# Mutating a minibinder against the arsenic chaperone ArsD

The binder covered a largely nonpolar surface of ArsD, made up of an exposed helix face, neighbouring loops and a strand bearing arginine and asparagine. This ArsD, the metallochaperone of an arsenite efflux transporter, came from an unclassified Fusobacterium.

Target sequence: MKKISIFEPPLSNATGGCGVIVNPELLRITGIISALRNKGIEAERYNYVIDFKKFEENSIVKDFIEKNGVEKLPLVLVEDKIVKAGGYPTKEEILEWLGVSEEF

Starting binder, 78 residues: GYLDELERYYRELLRLVKELGMPSSIAKMDRFYRKFKKRAEDDEGLAKGLIELFKRMIAELEYLLRRRRRRRRRRRRR

The binder's second helix lay along target residues C18 to L27. Its third helix ran from the target's L27 and T30, past R45, to a site formed by P10, L11, S12, N47 and V49.

Nothing here was measured: the structures were predicted, and each mutation's effect was read from how a model scored the interface. Each mutant was made from, and compared with, the best design so far, called the incumbent. All mutations were in the binder.

1. E60K with Y63M sent computed binding sharply down. In the third helix, E60 had lain against the target's P10, L11 and V49 and hydrogen-bonded to the L11 and S12 backbone and the S12 and N47 side chains, while Y63 touched V49. The mutant could not be placed reliably. Lysine cannot accept hydrogen bonds as glutamate does, a plausible cause, though Y63M may have contributed.

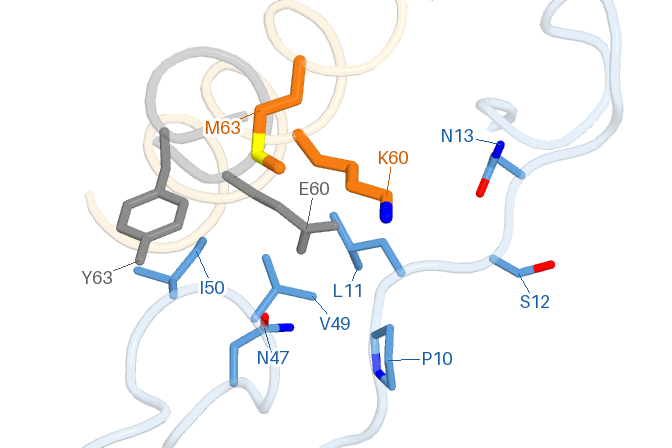
E60K and Y63M near the target's L11, S12, N47 and V49, with old side chains in gray, new ones in orange and target residues in blue. Dashes in these pictures mark polar contacts in a single prediction; the text goes by what most predictions agree on, which may be fewer bonds.

2. M22N with E60T was a large predicted loss. Binder loop residue 22 moved from the target's G19 to C18, and T60 kept only a contact with L11 as the binder shifted. Threonine was probably too short to reach glutamate's hydrogen-bond partners, but the two mutations were not separated.

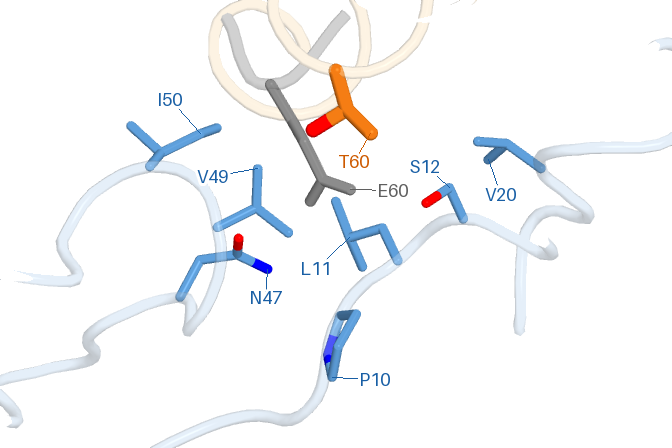
E60T beside the target's P10, L11, S12 and N47.

3. S25E with E60A was far inferior by the score, and left the binder's position uncertain. S25, in the second helix, had hydrogen-bonded to the backbone of the target's C18 and V20. Glutamate there replaced a small donor with a bulky charge, while alanine stripped position 60 of its polar group. Either could have been damaging.

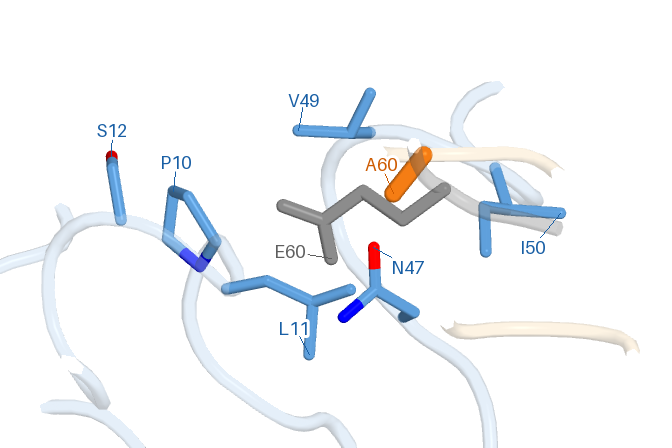
E60A with the target's L11, S12, N47 and V49.

4. E60Y alone made predicted affinity much lower. Glutamate's hydrogen bonds gave way to no dependable binding arrangement, so there were no new contacts to interpret. The starting design apparently did not accommodate the ring.

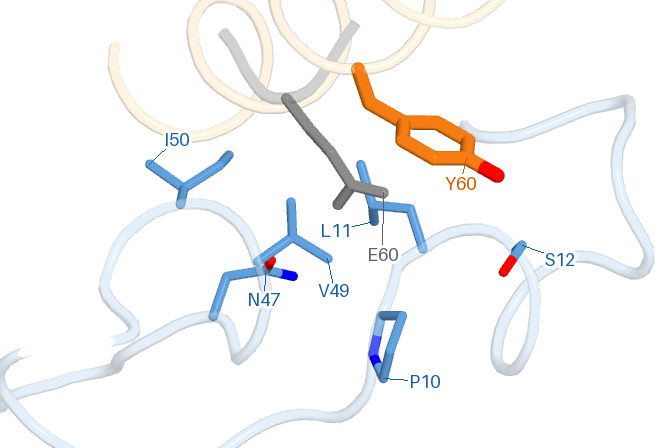
E60Y among the target's P10, L11, S12, N47 and V49.

5. K28F with E52Q was predicted to destabilize the complex. In the second helix, K28 had rested on the target's V22, whereas F28 met P24. In the third, Q52 gave up glutamate's contact with T30. The binder shifted and its F32 left V22 and N23, suggesting that the added ring did not make up for the packing lost.

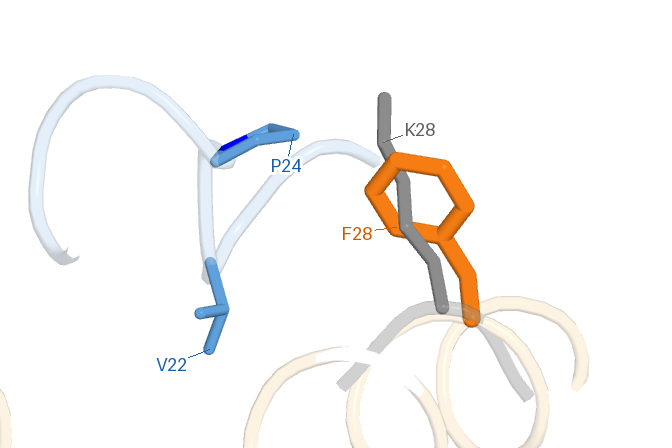
K28F near the target's V22 and P24, with the old binder laid onto the new pose.

6. With M57I and Y63V, computed binding went up, and this mutant became the incumbent. Both sites were in the third helix. M57 had touched the target's L11 and V22, and I57 touched L11 and V20. V63 held V49 as tyrosine had. Compact, branched side chains may have suited these aliphatic partners, although neither mutation could be credited alone.

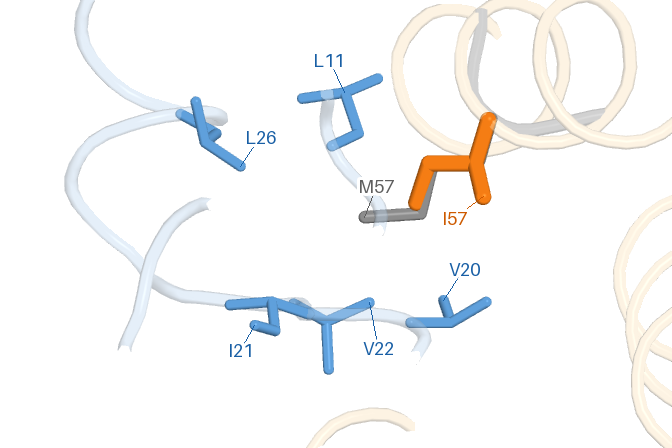
M57I beside the target's L11, V20 and V22.

7. V17I left predicted affinity essentially unchanged and was not kept. In the first helix, the extra carbon turned a glancing approach to the target's V20 into a full contact. Elsewhere, contacts around P24, L27 and V49 were variously gained and lost, perhaps cancelling any benefit.

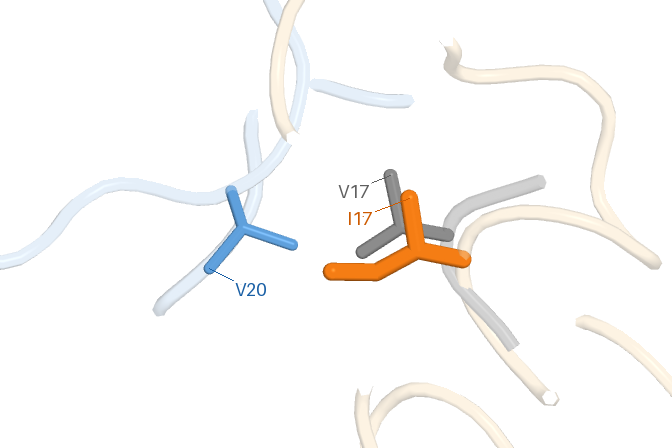
V17I next to the target's V20.

8. R56L with E60Y gave a predicted gain, and both were carried forward. Binder R56 had held a positive charge near the target's R37 and R45. Leucine removed that likely repulsion, kept the R45 contact and added I50. Y60 spread across P10, L11, S12, N47, V49 and I50, keeping the hydrogen bonds to L11 and S12 but not to N47. Given mutant 4, tyrosine's fit seemed to depend on the changes at nearby positions 56, 57 or 63.

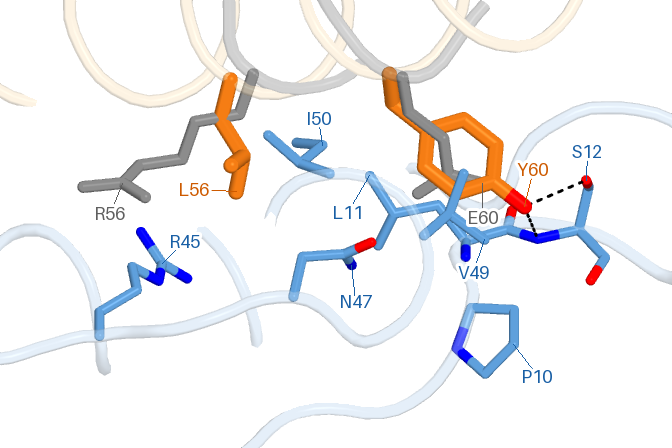
E60Y and R56L with the target's L11, S12, R45, N47, V49 and I50.

9. L61Q drove computed binding steeply down. This third-helix leucine had sat against the target's V20, while glutamine only brushed G17. The binder moved, losing the hydrogen bond from S25 to V20 and the contacts of F32 with N23 and P24. A polar amide was probably a poor partner for valine.

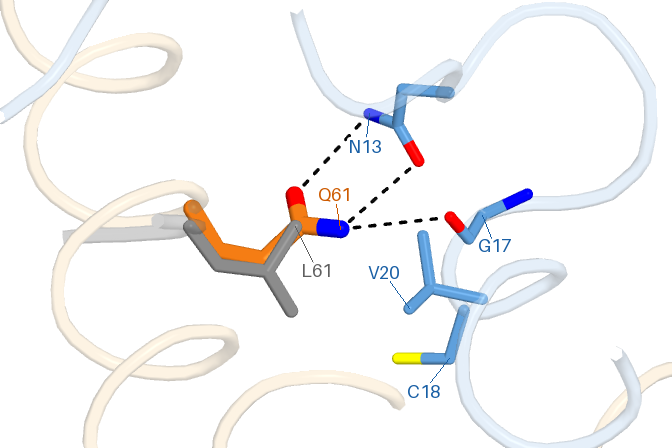
L61Q near the target's G17, C18 and V20.

10. S24L with F32L was predicted to destabilize the complex greatly. Both were in the second helix. Binder S24 had lacked a lasting contact, and L24 reached the target's G19, V20 and I21. F32 had spanned V22, N23, P24 and L27, but leucine covered only the last two. The binder shifted and S25 lost its bond to V20, possibly because of new bulk at 24, the missing ring at 32, or both.

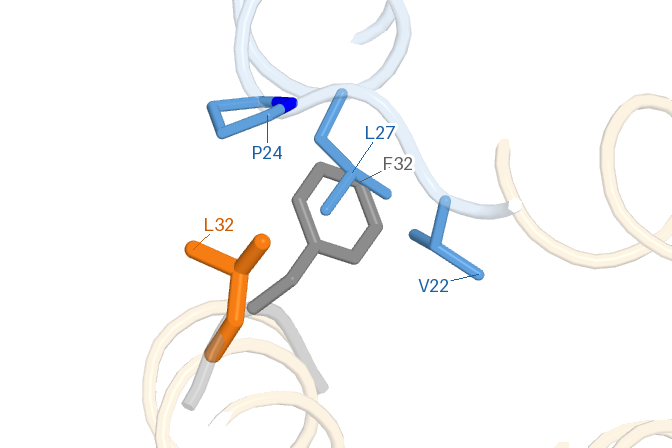
F32L with the target's V22, P24 and L27, the old binder laid onto the new pose.

11. K55E with Y60E was about level by the score, so the incumbent stayed. Neither residue at position 55, in the third helix, engaged the target consistently. E60 covered fewer residues than tyrosine but kept the bonds to the target's L11 and S12 and restored the one to N47. The two side chains thus looked interchangeable here, hinting that R56L mattered more in mutant 8.

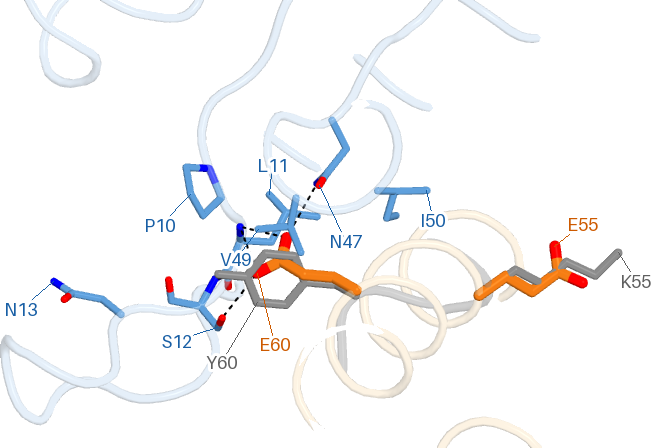
Y60E and K55E, with the target's L11, S12, N47 and V49.

12. K28F with Y60K brought a heavy predicted loss, and the model found no convincing placement. K28 had no regular target contact by then, whereas Y60 had been bonded to the target's L11 and S12. Both substitutions had appeared in earlier losing mutants, so the blame could not be divided.

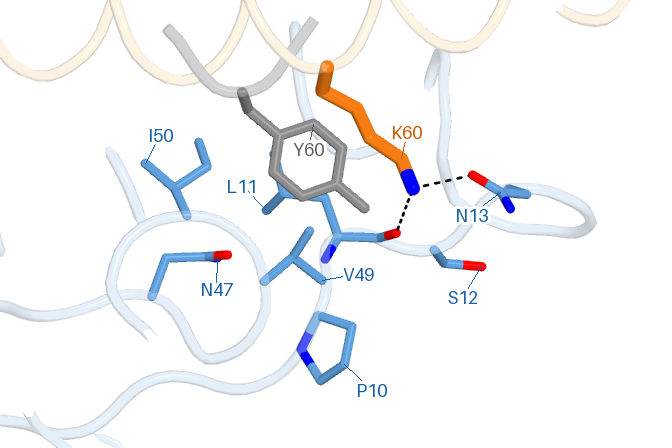
Y60K near the target's P10, L11, S12 and N47.

13. After L61Y, predicted affinity was far lower. Tyrosine only grazed the target's V20, which leucine had contacted fully. S25 again lost its bond to V20, and Y60 no longer lay against S12. Together with L61Q, this suggested that the site needed leucine's size as well as its nonpolar character.

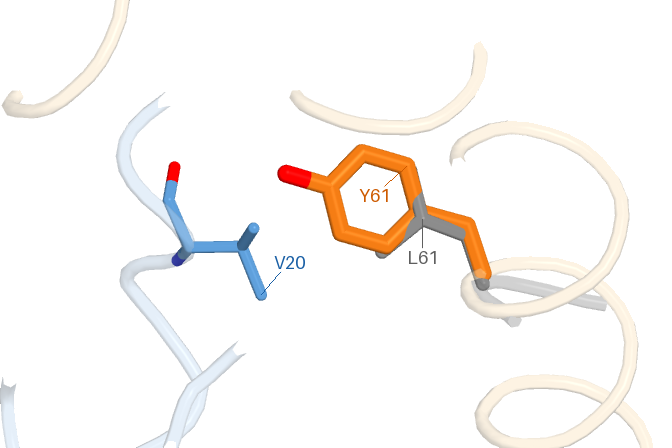
L61Y beside the target's V20.

14. F32W with L53F was much inferior by the score, with no trustworthy model of the complex. F32 had covered the target's V22 to P24 and L27, and L53, in the third helix, had met L26 and L27. Enlarging both may have overcrowded the area around L27, though no contacts were available to show it.

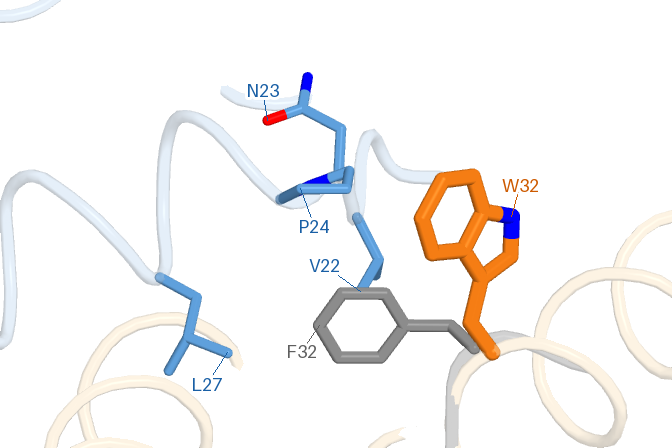
F32W with the target's V22, N23, P24 and L27, the mutant laid onto the earlier design's pose.

15. For F36L with Y60W, computed binding went down a long way. In the second helix, L36 kept the target's L27 but lost phenylalanine's contact with P24. W60 made none of tyrosine's hydrogen bonds and left P10, N47, V49 and I50 for N13, G16 and G17 as the binder shifted. Tryptophan lacks the hydroxyl and may have been too large, though F36L could also have loosened the fit.

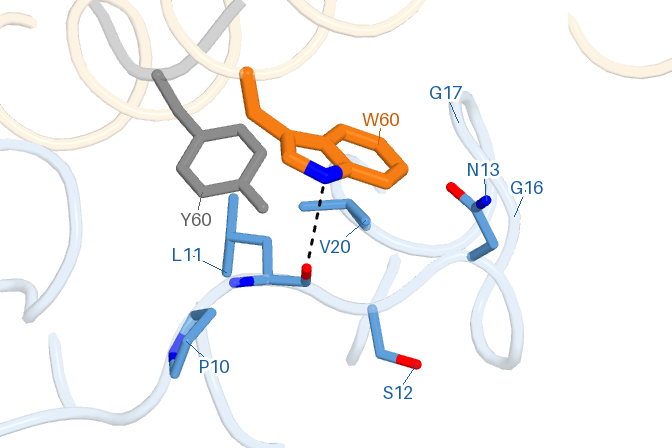
Y60W with the target's L11, S12, N13, G16 and G17.

16. G49A was predicted to stabilize the complex and was kept. This third-helix glycine had only skimmed the target's L27 and T30, and alanine added a similarly faint contact with G31. The contacts hardly explained the gain. Alanine's greater preference for helices may have steadied the binder.

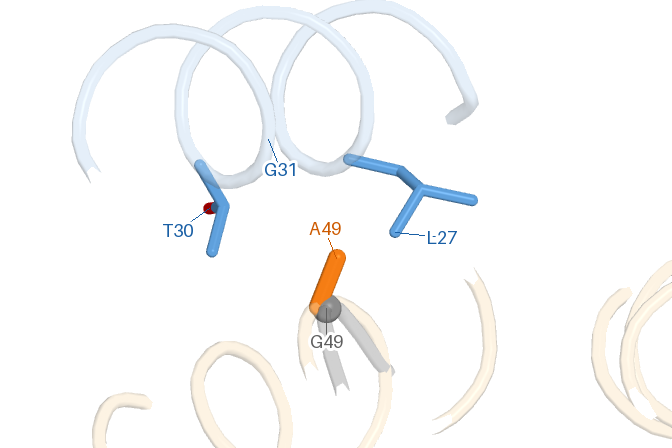
G49A facing the target's L27, T30 and G31.

Mutant 16 was the best overall. It carried G49A, R56L, M57I, E60Y and Y63V, with a confidently modelled interface and far higher predicted affinity than the start.

Final binder: GYLDELERYYRELLRLVKELGMPSSIAKMDRFYRKFKKRAEDDEGLAKALIELFKLIIAYLEVLLRRRRRRRRRRRRR

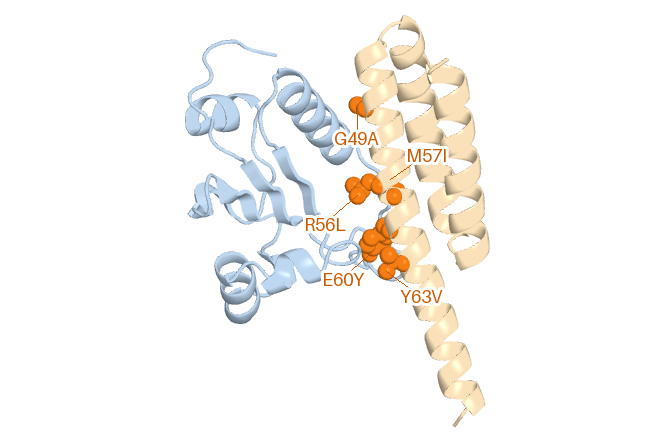
The final complex, with the target in pale blue, the binder in pale orange and side chains that differ from the start as orange spheres.

The predictions favored a nonpolar face with a hydrogen-bonding anchor at binder position 60. Glutamate there bonded to the target's L11 and S12, as did tyrosine once positions 56, 57 and 63 had changed. Every mutant with lysine, threonine, alanine or tryptophan at 60 fared badly, although each carried a second mutation. Around the anchor, the favored designs had aliphatic side chains: L56 against R45 and I50 in place of a positive charge, I57 against V22, and V63 against V49.

Over the target's V22 to L27, the predictions favored keeping the binder's F32 and F36, backed by L46, L50 and L53, with alanine in place of glycine at 49. They also favored retaining L61 and a small serine at 25 near the target's V20 loop, although neither was among the final model's main contacts. Polar or aromatic replacements at 61 looked best avoided, as did, less certainly, added bulk at 24, 28, 32 and 53.